# Binding a sheet edge on the mimivirus E2 enzyme R521

An exposed β-strand offers backbone hydrogen bonds to almost any partner strand, so a selective binder must also suit the side chains around it. Here those mix hydrophobic helix surfaces with polar and charged loops. The target is the UBC core domain of the probable ubiquitin-conjugating enzyme E2 R521 from Acanthamoeba polyphaga mimivirus. All structures are modelled, and all effects on binding are computed from them rather than measured.

Target sequence: AISRELLSHSKNLPVEYGSSIYYRYSPENIRYHEFIITGPEDSPYDSGCFHFRMYNPSAYPNTSPFVSMTTTGHGSVRFNPNLYADGKVCLSILGTWRGQAGESWIPGVSSMLQVMISIQSLVLISEPYFNEPGYESSRGTDKGNKLSTEYNQKVRFNCMKWAM

Starting minibinder, 82 residues: MKVTSEKKEYNGKIYYQITILIGESGEDRLIARVFPPSEDDILIFIDFFAKDKDKYITEVSQALEEAIDDLLESDPDYFFKN

Backbone model:
């Protein structure tokens, strides 16, 4: 319901790209937030709408928010090594990822906007295959490029089936 | 990093556009469009253009957060209608 509402509001607005963050900021509701990120044109996520829920626990902002993705093909699709089929979102800023150096949550500095921008910039990318720990070293090799291309084909199929 | 905010109009709808320019060329940038509430909620649409986004995420996020705070303080009647 809320994601359809957010998308309907964007129909007549100046959106330049196929990849945007759509966020409804509620000054009166500090705990529950939802946002939509559309897939970038140069990625297997192109034109996909990926819906997320964010929960700020009572200790927020001294602790990071909890984030889940609801666009999971009814629990059957893992759209990215960082986006589990059960909805778990893995990012270092959320404390759910330790695969590479990344910024941790900094109370009073880190924000919900930073989380949203991090998902857009680090997760919904052109070559998601290489986000899996241990796979980055194959970047630029014939084998790694082939596996990345095959991964993208699977992501693209699921994006068209479940996120468009 | 240069931050600007300006009031704009599109199809009869007024909004504020925050532009955060990264580096001297301005080719890398974040654009946020902030609209008044339709049902007590403020709508924020964010587009981020950069070759090495991971390099700038922290700085641009902080700049955007500050720009939004300044915006909401500067025009409260627009964002928090009676």
């Amino acid at each position: 319901a809320i994601s359809r509402e957010l998308l309907s509001h964007s129909k007549n607005l100046p959106v330049e790209y196929g990849s945007s963050i759509y966020y409804r900021y509620s000054p009166e509701n500090i705990r529950y937030h939802e946002f939509i990120i559309t897939g970038p044109e140069d990625s297997p996520y192109d034109s996909g709408c990926f819906h997320f829920r964010m929960y700020n626990p009572s200790a927020y902002p001294n602790t990071s928010p909890f984030v889940s993705m609801t666009t999971t093909g009814h629990g059957s699709v893992r759209f990215n090594p960082n986006l589990y089929a059960d909805g778990k979102v893995c990012l270092s800023i959320l404390g759910t990822w330790r695969g590479q150096a990344g910024e941790s949550w900094i109370p009073g500095v880190s924000s919900m906007l930073q989380v949203m921008i991090s998902i857009q910039s680090l997760v919904l990318i052109s070559e998601p295959y290489f986000n899996e720990p241990g796979y980055e070293s194959s970047r630029g090799t014939d084998k790694g490029n082939k596996l990345s291309t095959e991964y993208n084909q699977k992501v693209r199929f699921n994006c068209m089936k479940w996120a468009m | 990093m240069k931050v600007t905010s300006e009031k704009k109009e599109y199809n009869g709808k007024i909004y504020y556009q925050i532009t955060i320019l990264i580096g001297e060329s301005g080719e890398d940038r974040l654009i946020a469009r902030v609209f008044p509430p339709s049902e007590d909620d403020i709508l924020i649409f964010i587009d981020f253009f950069a070759k090495d986004k991971d390099k700038y995420i922290t700085e641009v996020s902080q700049a955007l957060e500050e720009a939004i705070d300044d915006l909401l303080e500067s025009d409260p009647d627009y964002f928090f209608k009676n």

The binder lays its fourth strand along the target's sheet, with binder I42, I44 and I46 pairing with the backbone of target Y25, Y23 and I21. Its helix meets the target helix spanning L113 to L122, while its first three strands reach the target's N12 to E16 loop. Each candidate is made from, and compared with, the best design so far, called the reference. Edits always refer to the binder.

## The sheet face and the helix beside it

F35A, in the third strand, leaves the prediction essentially unchanged. The phenylalanine rests against target L13, which alanine only grazes, and binder Y15 picks up contact with that leucine. The ring appears dispensable, perhaps because a neighbor can cover for it. The starting design remains the reference.

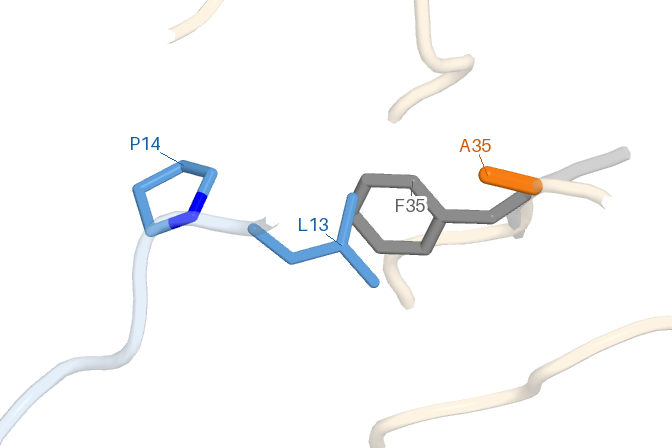
F35A beside target L13 and P14, with the old side chain gray, the new one orange and target residues blue. These views use one predicted model apiece and draw its polar contacts as dashes; some don't hold up in repeat predictions, and the text doesn't count them.

F45V in the fourth strand, together with T58P in the helix, comes out ahead in the prediction. F45 spans target S10, L13 and Y22, whereas valine keeps only Y22. T58 hydrogen-bonds to target E103 and Q114, while proline just brushes Q114. These losses hardly explain an improvement, but binder I57 now reaches target I117, so the binder may seat differently against the helix. Neither edit can be credited alone, and both enter the reference.

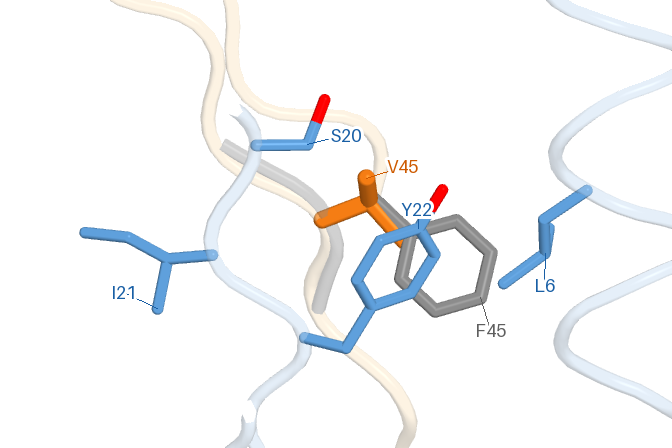
F45V near target L6, S20, I21 and Y22, with the old binder superimposed on the new pose.

Combining Y10R in the first strand with R33S in the third is computed to be neutral. In the new reference, neither original side chain holds a persistent contact with the target. R10 finds target L6, S33 skims H9, and binder K8 and Q17 make polar contacts with target E5. Such peripheral interactions may do little more than replace those with water, and the edits are not kept.

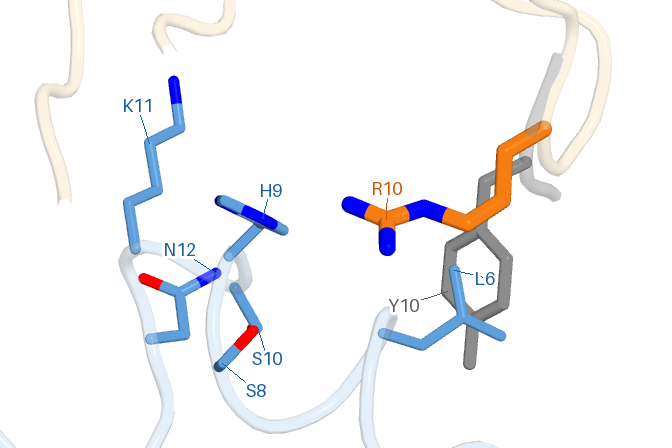
Y10R with target L6 and the stretch from S8 to N12.

With F35I in the third strand and K53S in the helix, the candidate is slightly less likely to bind, by the model. Isoleucine meets target L13, where F35 currently has no lasting contact. Serine, however, gives up the lysine's packing against target S121, and binder I57 loses S121 too. A looser fit between the helices could outweigh the gain on the sheet.

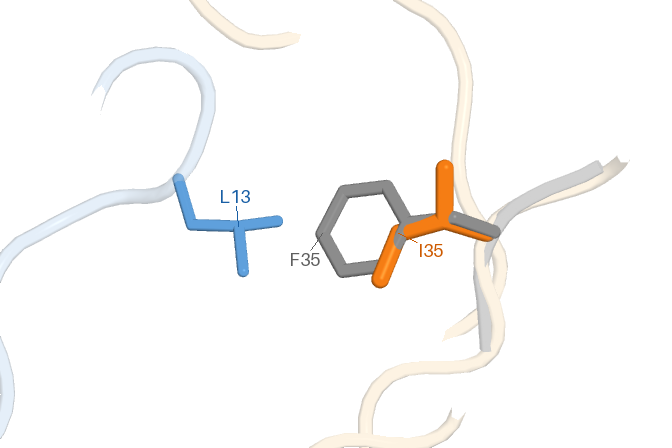
F35I beside target L13, with the old binder overlaid on the new pose.

The predicted effect of the helix edits I57V and E65Y is negative. I57 lies against target I117, S121 and L122, while the shorter valine reaches I117 and S118. Tyrosine makes firmer contact with target L113 than the glutamate does, but binder L72 leaves target Y25. Lost hydrophobic coverage of L122 is a plausible cost, although the bulky tyrosine could also contribute.

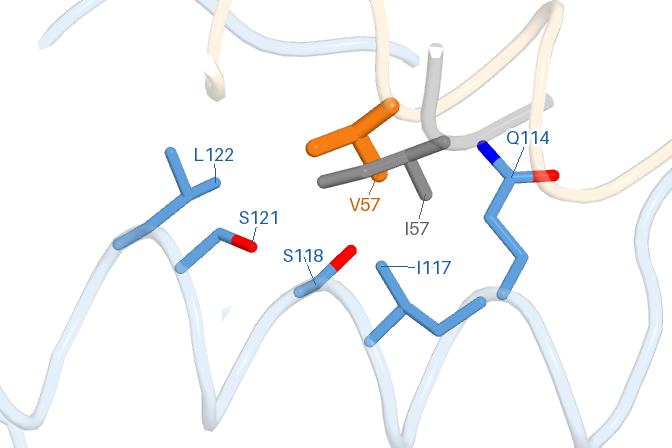
I57V among target Q114, I117, S118, S121 and L122.

## The pairing strand and its surroundings

I46M in the fourth strand, with F80V in the C-terminal loop, comes out behind in the prediction. Methionine preserves the backbone pairing and side-chain contact with target I21 and extends to L113. Valine loses the contact that F80 makes with target P27. Aromatic rings stack well on proline, and a flexible methionine is costly to immobilize, so either edit could be responsible.

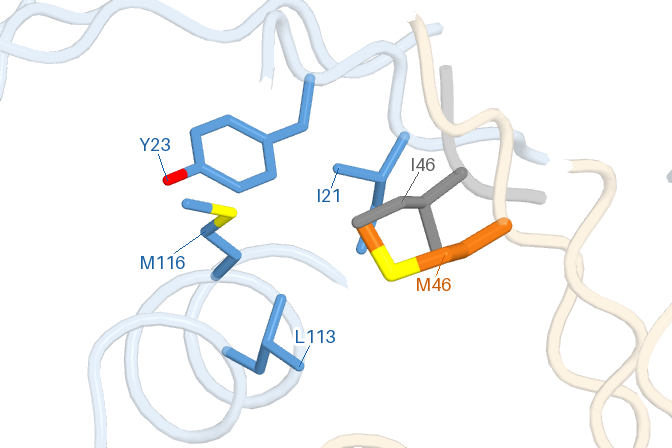
I46M with target I21, Y23, L113 and M116.

R33E, alone in the third strand, is computed to be slightly unfavorable. The arginine has no regular partner in this reference, whereas glutamate hydrogen-bonds to target H9. Across the interface, binder I57 loses target S121. Since serine here was tolerated alongside Y10R, the cost may come from adding negative charge in the vicinity of target E16, or from a small shift in pose.

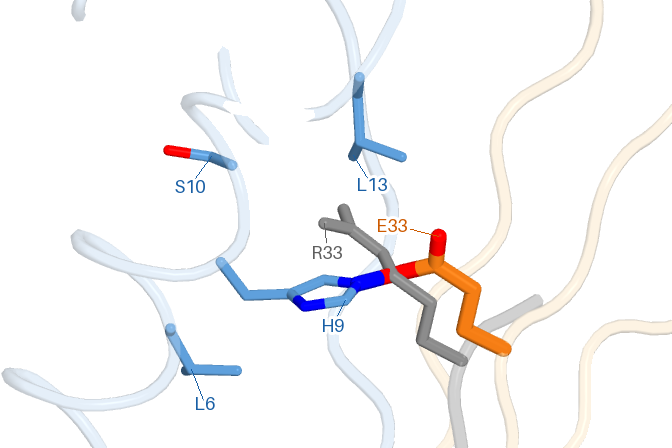
R33E near target L6, H9, S10 and L13.

D40K, in the loop before the fourth strand, and D47N, within that strand, together have a slightly positive predicted effect. D40 has no stable partner, but lysine forms a salt bridge with target E28. Asparagine retains the aspartate's hydrogen bond to target S20, adds one to the S19 backbone and contacts E16. Both edits remove negative charge near a target glutamate, and an amide can donate hydrogen bonds where a carboxylate cannot. Either could explain the small gain, and both are carried forward.

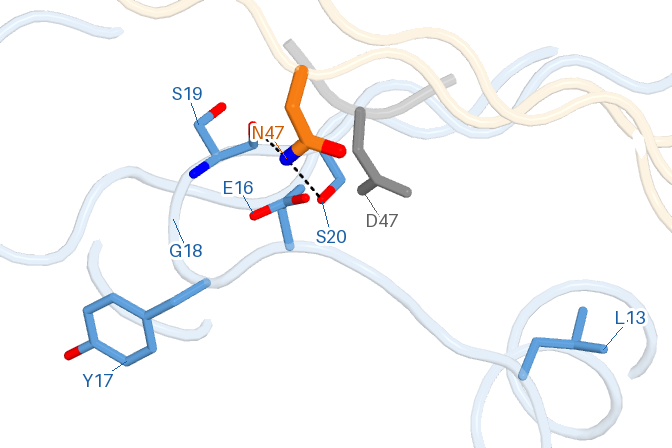
D47N beside target L13 and the segment from E16 to S20.

The loop edit P37I makes the design more likely to bind, by the model. Proline makes no consistent contact, while isoleucine settles against target H9 and R24. Binder K13 also gains a hydrogen bond to the target's H9 backbone and contacts with N12 and L13. Here the effect belongs to a single edit. The branched hydrocarbon probably suits the histidine ring and the arginine's aliphatic stem, and releasing proline's backbone constraint may help. I37 joins the reference.

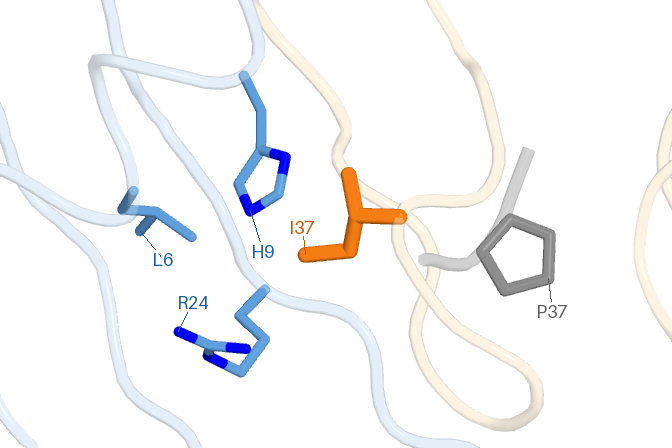
P37I with target L6, H9 and R24.

Y10V in the first strand and D41Y in the loop come out level with this reference in the prediction. Y10 now touches target L13 and P14, and valine keeps only P14. Y41 lies against target R24 and S26, replacing the aspartate's salt bridge and hydrogen bond to them, while binder R33 loses its salt bridge to target E16. Broader packing may offset the lost polar interactions. The reference stands.

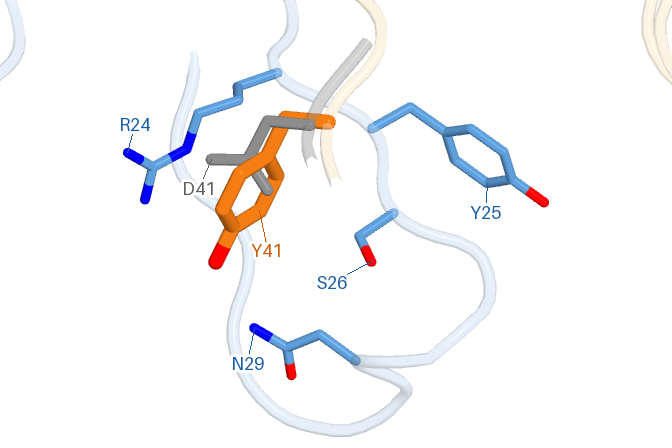
D41Y near target R24, Y25, S26 and N29.

I31T and F49Q, in the third and fourth strands, also make no appreciable computed difference. Position 31 only skirts target E16 with either side chain, and glutamine drops the contact F49 has with that residue. Neither hydrophobic side chain seems to contribute much beside this charged loop, and the edits are left behind.

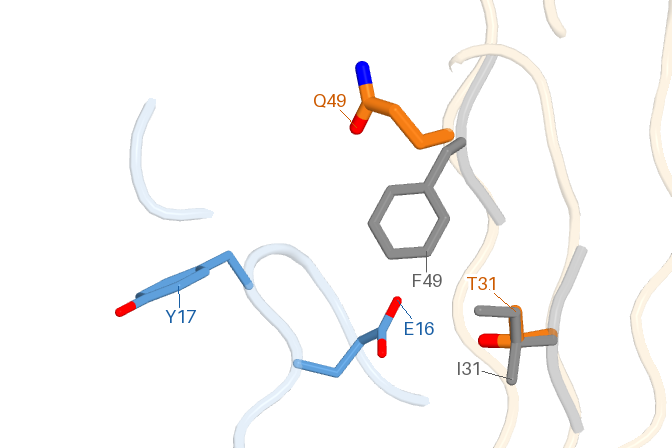
F49Q and I31T beside target E16 and Y17.

## Where strand and helix meet the target

I42R in the fourth strand, paired with E65S in the helix, is computed to be strongly unfavorable. Arginine keeps the isoleucine's backbone pairing and contact with target Y25, and even adds a salt bridge to E28. Serine contacts target L113 and Q114, where glutamate only grazes S111 and L113. Binder K13 loses its hydrogen bond to target H9, but the contacts do not explain so large a penalty. One possibility is that arginine covers the Y25 ring poorly and brings charge into a sheltered spot, though the edits are not separated.

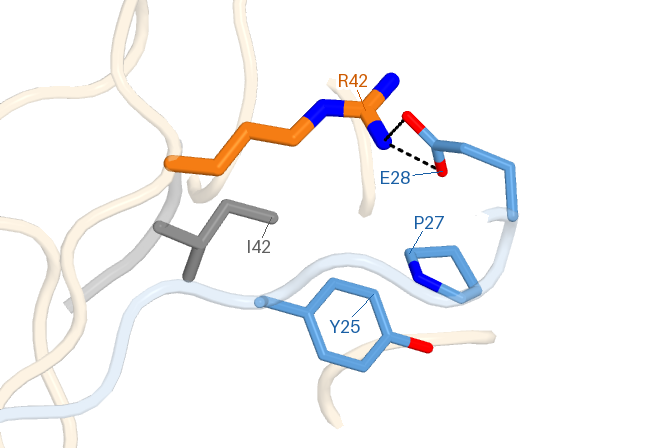
I42R with target Y25, P27 and E28.

I46R, further along the same strand, falls far behind in the prediction. Isoleucine rests against target I21, with its backbone hydrogen-bonded to I21 and Q120. With arginine, the model cannot place the binder reliably, so no new contacts can be read. The likely difficulty is burying a long, charged side chain on a hydrophobic surface.

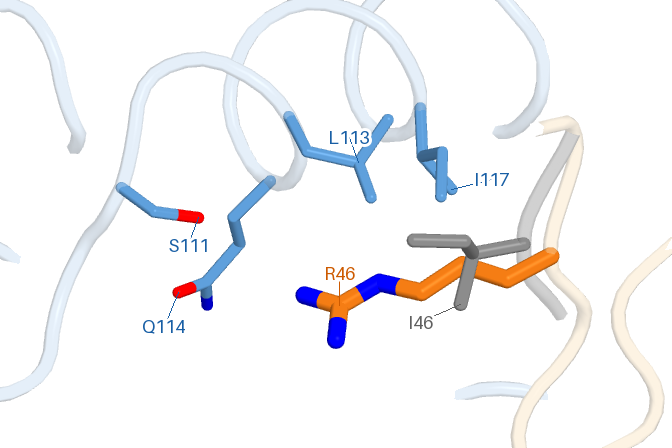
I46R near target S111, L113, Q114 and I117, with the old binder superimposed on the new pose.

I46L has a neutral predicted effect. Leucine maintains the pairing and packing with target I21, although the backbone bond to Q120 disappears. Set beside arginine, this suggests that hydrophobic character matters more than exact branching. Methionine remains ambiguous because it came with F80V. The reference keeps isoleucine.

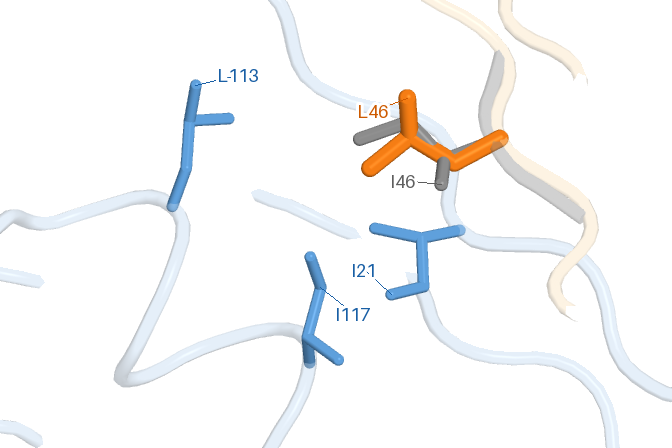
I46L among target I21, L113 and I117.

The helix edits Q62M and E65N leave the candidate about as likely to bind, by the model, and are not retained. Q62 has no settled contact, and methionine scarcely reaches target V109. Asparagine makes fuller contact with target L113 than glutamate does. Losing the charge at 65 thus seems tolerable, which casts suspicion on I57V and I42R in the earlier pairs without clearing tyrosine or serine.

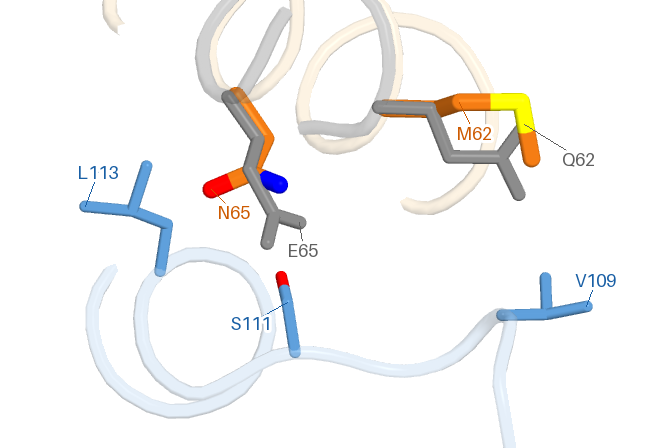
E65N and Q62M with target V109, S111 and L113.

For I37F in the loop with S61L in the helix, the predicted effect is negative. Phenylalanine keeps target R24 but trades H9 for I2, E5 and L6. Leucine adds target L113 to the serine's contact with Q114. Meanwhile, binder K13 and Y15 both lose target L13. Either larger side chain may gain its new neighbors by disturbing the fit elsewhere.

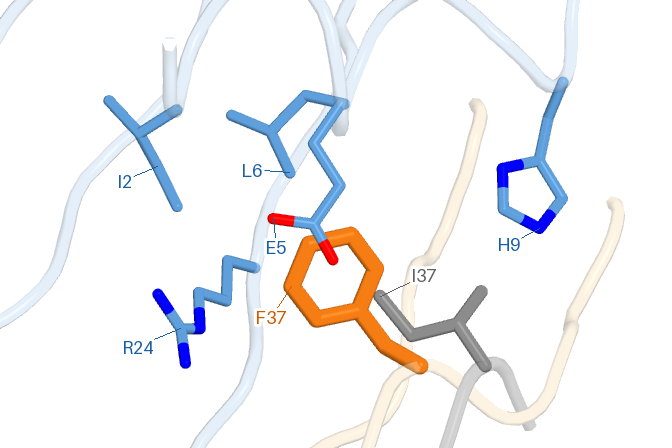
I37F near target I2, E5, L6, H9 and R24.

## The whole interface

The best design in the prediction is the reference established by P37I. It carries P37I, D40K, F45V, D47N and T58P, comes out far ahead of the start, and has a confidently modelled interface.

Final sequence: MKVTSEKKEYNGKIYYQITILIGESGEDRLIARVFPISEKDILIVINFFAKDKDKYIPEVSQALEEAIDDLLESDPDYFFKN

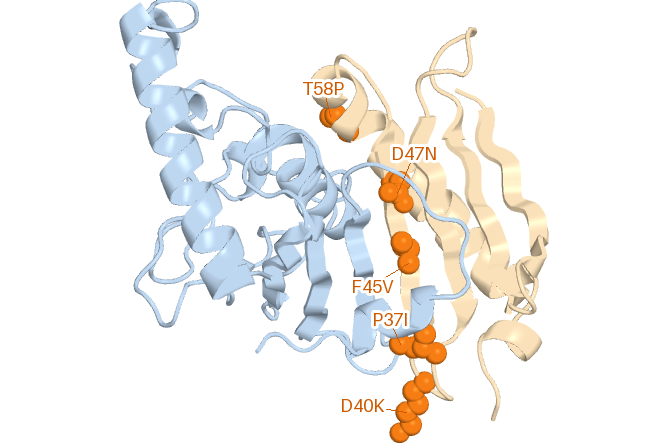
The final complex, with the target pale blue, the binder pale orange and side chains that differ from the start as orange spheres.

The predictions favor a binder that extends the target's sheet through positions 42, 44 and 46, with aliphatic side chains against target Y25, Y23 and I21. Isoleucine or leucine serves at 46. Alongside, the favored design covers the target helix with F48, K53, I57, S61 and L64, and combines valine at 45 with proline at 58.

Around that core, the predictions favor isoleucine at 37 against target H9 and R24. More modestly, they favor lysine at 40 facing target E28 together with a neutral amide at 47 near target S19 and S20. Binder positions 10, 31, 41, 49 and 62 appear more permissive.

The clearest thing to avoid is arginine at 46, and probably at 42. Paired edits also argue, less directly, against shortening 53 or 57 and against adding bulk at 37 and 61. An extra contact or salt bridge is not enough by itself to improve predicted binding at this site.